The target was Ribonuclease P protein component 2 from a Candidatus Woesearchaeota archaeon, part of the enzyme that trims precursor tRNAs. Its binding site was a largely helical surface, with a hydrophobic patch bordered by charged side chains.

Target sequence: MKPILPSLREKNRYIVYALKSDKKLKFDDIKMAIEKAHLDFLGELGSASSGIRVMDHFSQNKGIVKVNSKFLDKSRVALMMMDKVKGSKVEVKNVGVSGTLKKAKAKFFNNGGGV

Starting binder, an 83-residue minibinder: SRRGLTDEERERVLIELVREFTRVRDEIRESGDPDEAKELFAEFEDRMLEKSKEYEGDEDVPEILRQMAERMREVLDEVLAAQ

Nothing here was measured: every structure and every outcome is a prediction.

The binder's first helix laid Leu14, Val18 and Phe21 along the target's Val77, Met80 and Met81, while its third brought Ile64, Gln67 and Met68 against Phe41, Val77 and Met81. Salt bridges reached the target's Asp73, Lys74, Arg76 and Asp83. Each new design was made from the best design so far and compared with it.

The first design, R10H with R71K, ranked about the same as the start. The binder's His10 hydrogen-bonded to the target's Asp73 in place of a salt bridge, while its Lys71 traded a backbone hydrogen bond for a salt bridge with the target's Asp40. The exchanges may have balanced, and neither was kept.

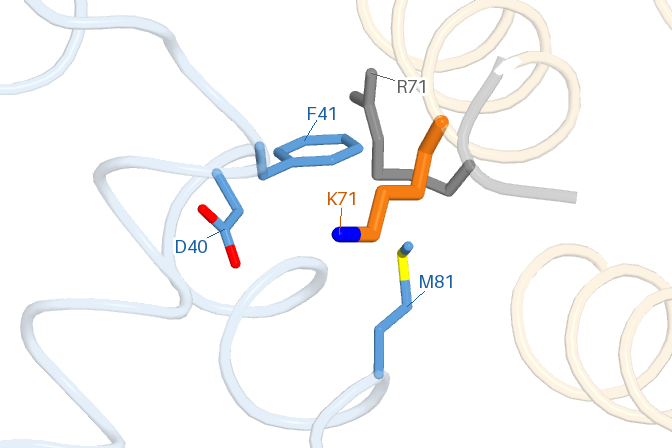
R71K near the target's Asp40, Phe41 and Met81, with the old side chain gray, the new one orange and target residues blue. In every panel, a dashed line is a polar contact in that particular model; only those that persist from model to model count as bonds in the text.

R25I was expected to reduce affinity. The binder's Arg25 had paired with the target's Asp83 and hydrogen-bonded to the backbone of Met81. Isoleucine can do neither, which probably explains the loss, although the model could not place this variant reliably.

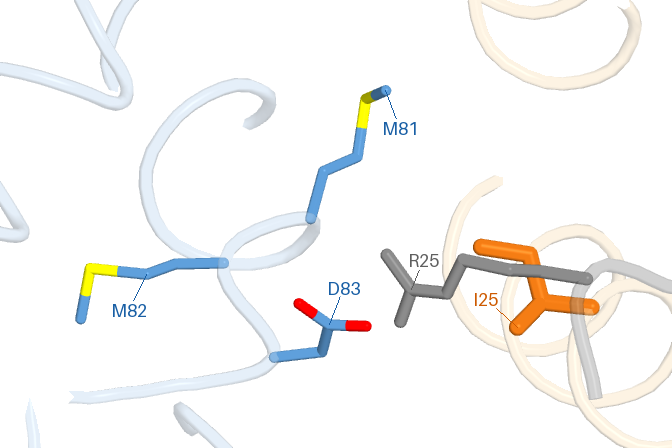
R25I beside the target's Met81, Met82 and Asp83.

I15D was predicted to be harmless but no improvement. Both side chains only grazed the target's Met80, so the new charge presumably stayed exposed to solvent.

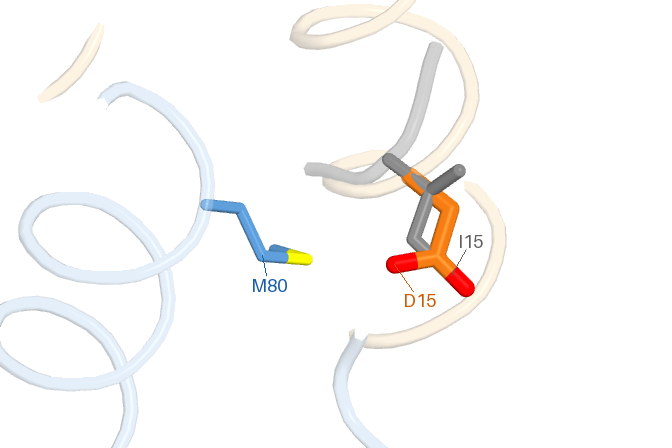
I15D beside the target's Met80.

With E11D and L14M, predicted affinity hardly moved. The binder's shorter Asp11 stopped packing against the target's Arg76 but kept the salt bridge. Methionine at 14 covered the target's Asp73 and Val77 as leucine had, apparently an adequate hydrophobic stand-in. Neither was retained.

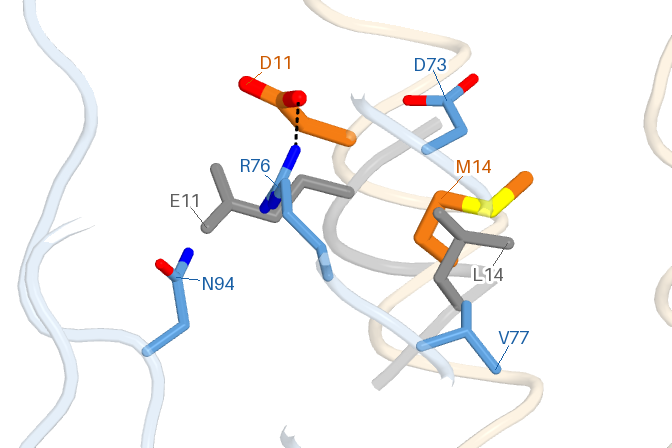
L14M and E11D with the target's Asp73, Arg76, Val77 and Asn94.

V18I together with F21H ranked lower. The binder's Val18 had rested on the target's Met80 and Met81, and its Phe21 on Met81. Crowding by isoleucine or the polarity of histidine could have disturbed this packing, but no dependable pose emerged to show either.

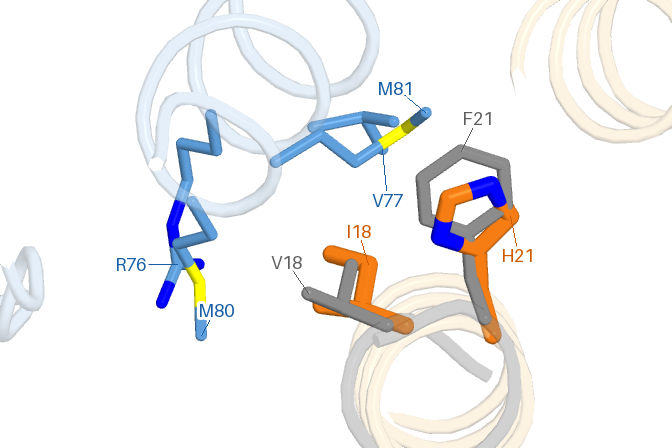
V18I and F21H with the target's Arg76, Val77, Met80 and Met81.

R2N and E45A left the ranking essentially unchanged and were set aside. These binder positions, in a loop and on the second helix, made no lasting contact with the target before or after.

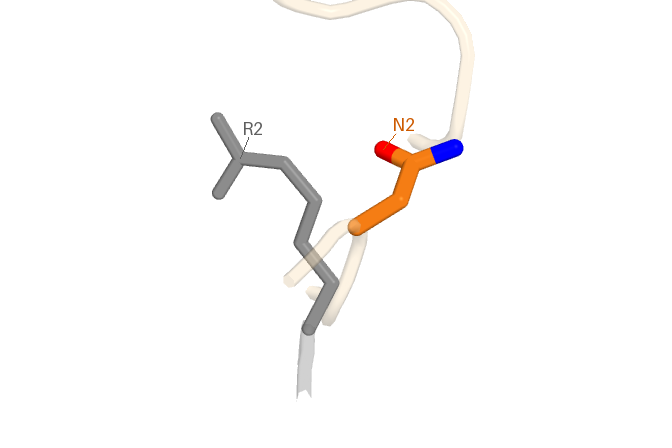
R2N, with no target residue near enough to draw.

Combining R25P with I64M made binding far less likely, by the model, and left the pose uncertain. Proline removed the arginine that reached the target's Asp83, and probably distorted the first helix too. The binder's Ile64 had sat against the target's Phe41, Lys74 and Val77, but methionine's effect there could not be separated out.

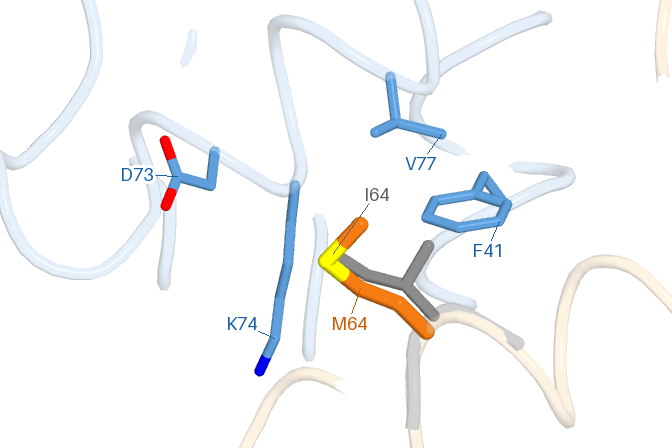
I64M laid onto the earlier design's pose, with the target's Phe41, Asp73, Lys74 and Val77.

R10K with E11H was predicted to be neutral, so the starting design stood. The binder's Lys10 preserved the salt bridge to the target's Asp73. Its His11 lay against the target's Arg76 and Asn94 without a salt bridge, suggesting that this charge pair was dispensable. The binder's Arg25 also lost its backbone hydrogen bond.

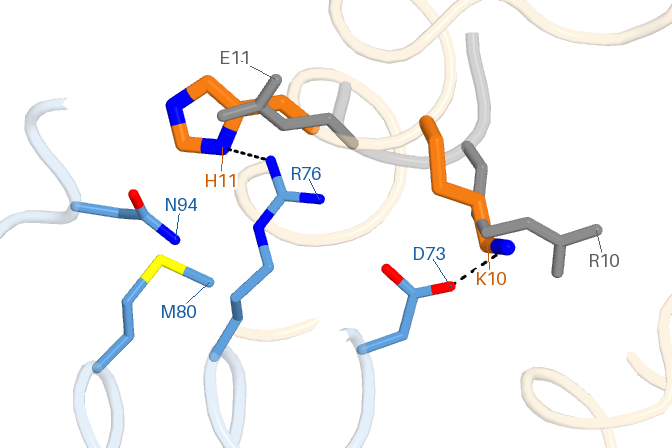
E11H and R10K with the target's Asp73, Arg76, Met80 and Asn94.

With T22N and D60E, predicted affinity rose sharply, and this became the best design so far. On the first helix, Thr22 had made no steady contact, whereas Asn22 hydrogen-bonded to the backbone of the target's Met80. On the third, Glu60 kept aspartate's salt bridge to the target's Lys74, along with its unfavorable proximity to Asp73.

Nearby, the binder's Met68 shifted from the target's Met81 to Phe41, its Gln67 gained a hydrogen bond to that phenylalanine's backbone, and its Ile64 left Val77. The binder's Asp26 now lay near the target's like-charged Asp83. The asparagine's new bond and glutamate's longer reach were both plausible contributors, but neither was tested alone.

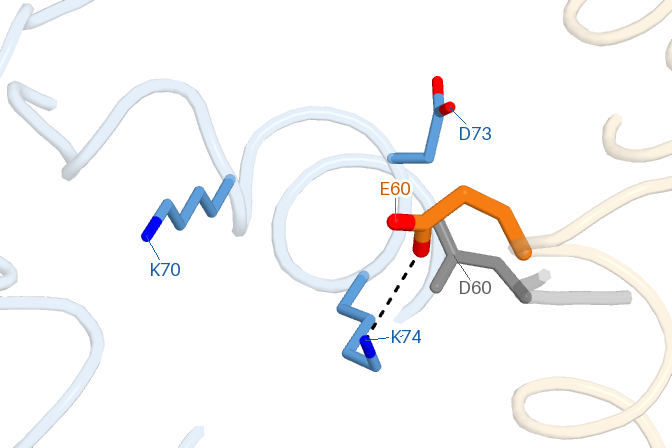
D60E with the target's Lys70, Asp73 and Lys74.

L14A with E60Y ranked far lower and gave no trustworthy pose. Alanine removed most of the side chain covering the target's Asp73 and Val77, and tyrosine removed the charge that paired with its Lys74.

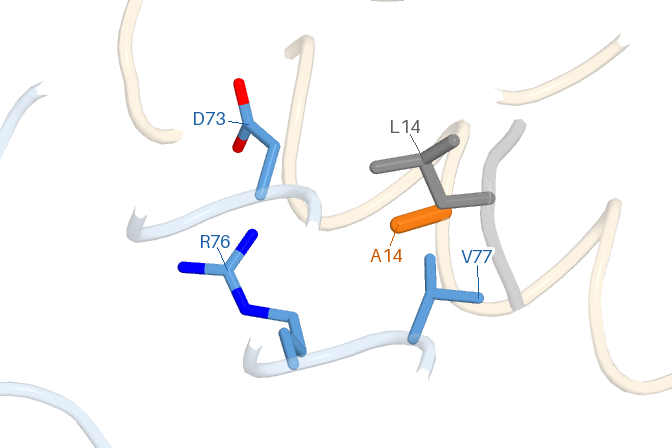
L14A, from the double substitution, with the target's Asp73, Arg76 and Val77.

L14A alone was also expected to reduce affinity greatly. Alanine scarcely reached the target's Val77, and the binder's Gln67 and Met68 lost their recently gained contacts with the target's Phe41. Fresh packing by the binder's Ile15 and Ile64 evidently did not compensate. Removing this leucine was enough for a large predicted loss, leaving the effect of E60Y unknown.

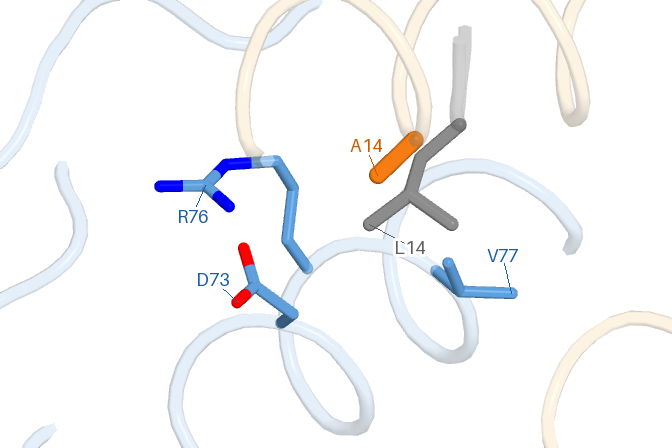
L14A by itself, with the target's Asp73, Arg76 and Val77.

Q67L was predicted to be helpful and was carried forward. Leucine, on the third helix, gave up glutamine's backbone hydrogen bond but packed against both Phe41 and Lys74 of the target, and the binder's Ile64 returned to Val77. An aromatic ring and the hydrocarbon stem of a lysine probably made a better setting for a nonpolar side chain than for an amide.

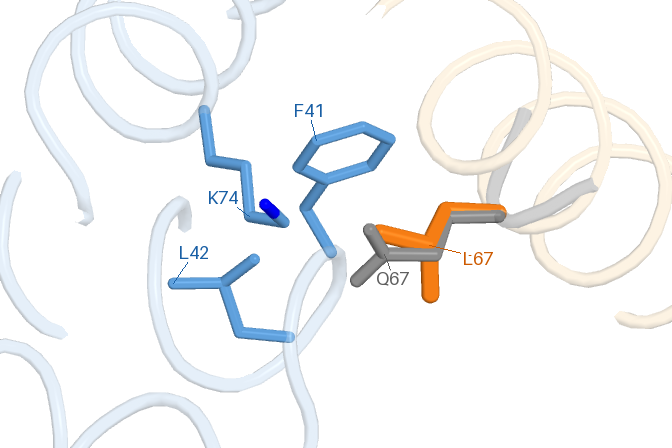
Q67L with the target's Phe41, Leu42 and Lys74.

Predicted affinity fell steeply with E63R and R71D. By this stage the binder's Arg71 packed on the target's Met81 and formed a salt bridge with Asp40, while its Glu63 just brushed the target's Lys74. Each reversal could have set like charges together, though the pose was too uncertain to confirm that.

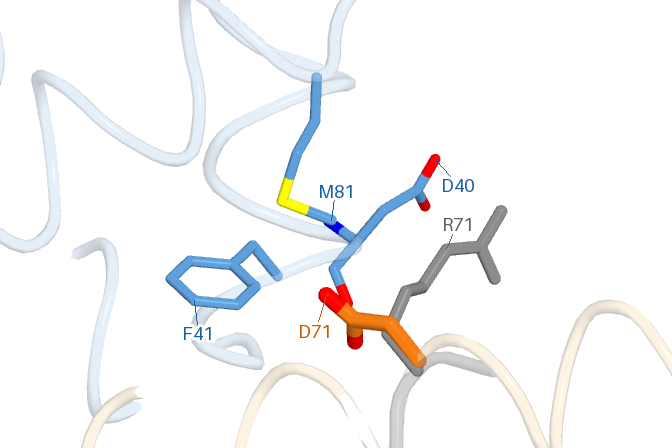
R71D laid onto the earlier design's pose, with the target's Asp40, Phe41 and Met81.

R10D with V18G was predicted to be very harmful. The binder's Asp10 lost hold of the target's Asp73, and glycine at 18 all but vacated the space against the target's Val77, Met80 and Met81. The binder's Arg29 and Arg71 lost their salt bridges as well. A hydrophobic cavity and a less stable helix seemed likely causes, but the reversed charge may have contributed.

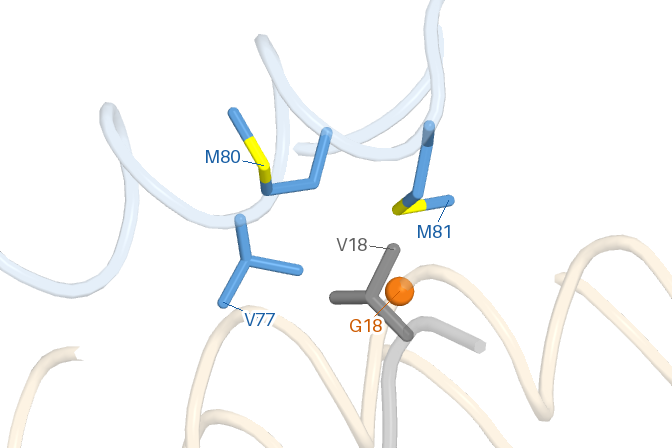
V18G with the target's Val77, Met80 and Met81.

R10W and D26S ranked level with the best design so far and were not kept. The binder's Trp10 packed on and hydrogen-bonded to the target's Asp73, which found a new salt-bridge partner in the binder's Arg2. Serine at 26 removed the like charge near the target's Asp83. Any benefit may have been offset as the binder's Leu14 and Ile64 slipped off the target's Val77.

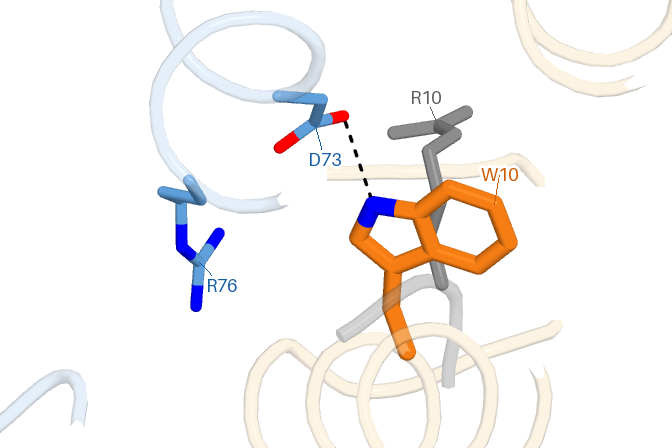
R10W with the target's Asp73 and Arg76.

The design carrying F21L and L67E was much less likely to bind, by the model. The binder's Leu21 still touched the target's Met81, but its Glu67 kept only Phe41 and did not pair with Lys74. Its Glu60 lost the salt bridge to that lysine, and Ile64 and Met68 lost packing. A charge on the hydrophobic patch may have unsettled the third helix, although the missing ring at 21 could also have mattered.

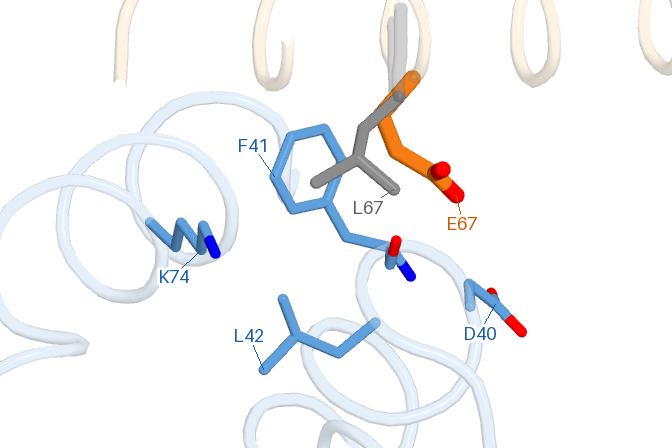
L67E with the target's Asp40, Phe41, Leu42 and Lys74.

E11D on its own made no real difference to predicted affinity and was dropped. As before, aspartate kept the salt bridge to the target's Arg76 without packing against it, so side-chain length seemed unimportant here.

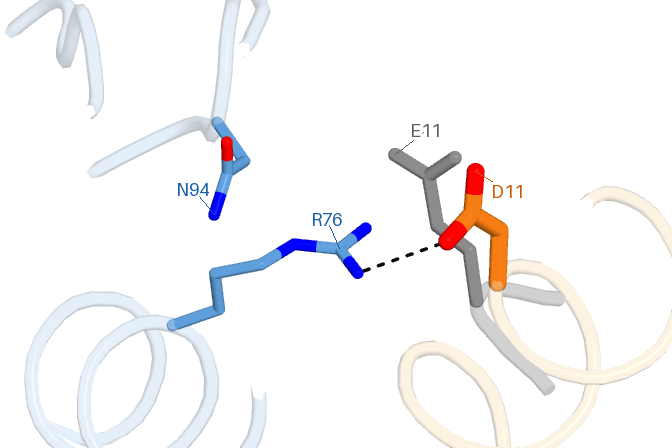
E11D with the target's Arg76 and Asn94.

L14H ranked far lower. Histidine still touched the target's Asp73 and Val77, but the binder's Asn22 lost its hydrogen bond and its Leu67 left the target's Lys74. Given that methionine had been tolerated and alanine had not, position 14 appeared to need both bulk and hydrophobicity.

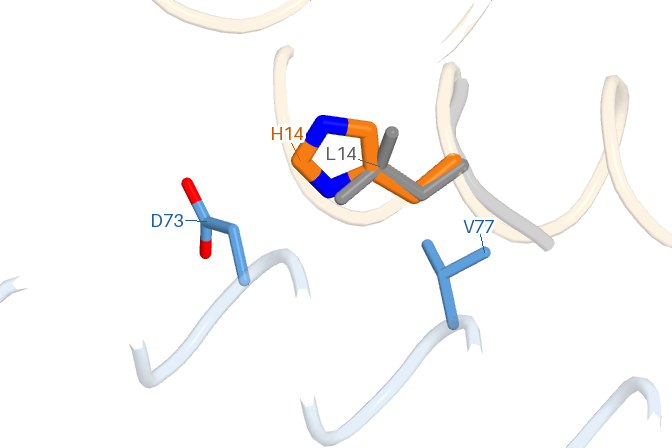
L14H with the target's Asp73 and Val77.

E39R with E74Q was expected to enhance affinity, and both were kept. The binder's Glu74, on the third helix, had hovered near the target's Asp40; glutamine shed the negative charge and hydrogen-bonded to that residue's backbone. Position 39, on the second helix, made no steady contact in either form. The glutamine offered the more direct explanation, though a longer-range electrostatic effect of the arginine was not excluded.

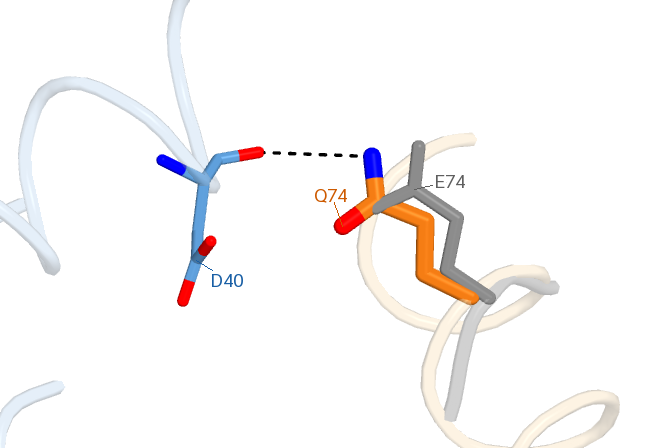
E74Q beside the target's Asp40.

That design was the best overall. Carrying T22N, E39R, D60E, Q67L and E74Q, it ranked far higher than the start and had a confidently predicted interface.

Final binder: SRRGLTDEERERVLIELVREFNRVRDEIRESGDPDEAKRLFAEFEDRMLEKSKEYEGDEEVPEILRLMAERMRQVLDEVLAAQ

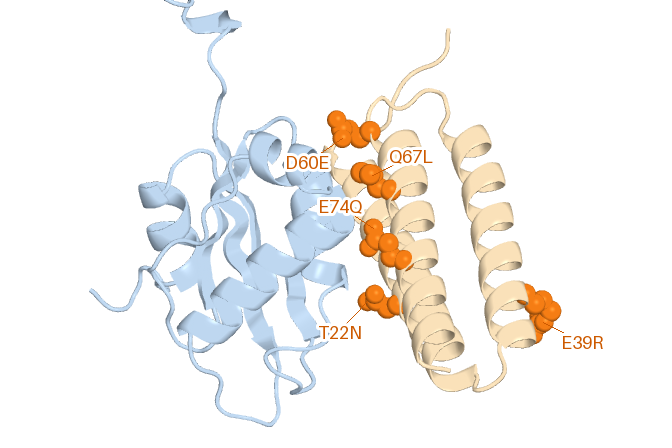
The final complex, with the target pale blue, the binder pale orange and side chains that differ from the start as orange spheres.

The predictions favored a binder that covered the target's Phe41, Val77, Met80 and Met81 with hydrophobic side chains: leucine or methionine at binder position 14 and leucine at 67, alongside the original Val18, Phe21, Ile64 and Met68. Around that core, they favored arginine at 25 facing the target's Asp83, a positive residue at 71 facing its Asp40, and an acid at 60 facing its Lys74. Amides at binder positions 22 and 74, bonding to the target's backbone, each accompanied a predicted gain as part of a pair. Positions 10, 11 and 15 tolerated several chemistries.

The clearest things to avoid, by the model, were a small or polar residue at binder position 14 and loss of Arg25. Paired substitutions also argued, less directly, against glycine at 18, smaller or polar residues at 21, and acids at 10, 67 or 71.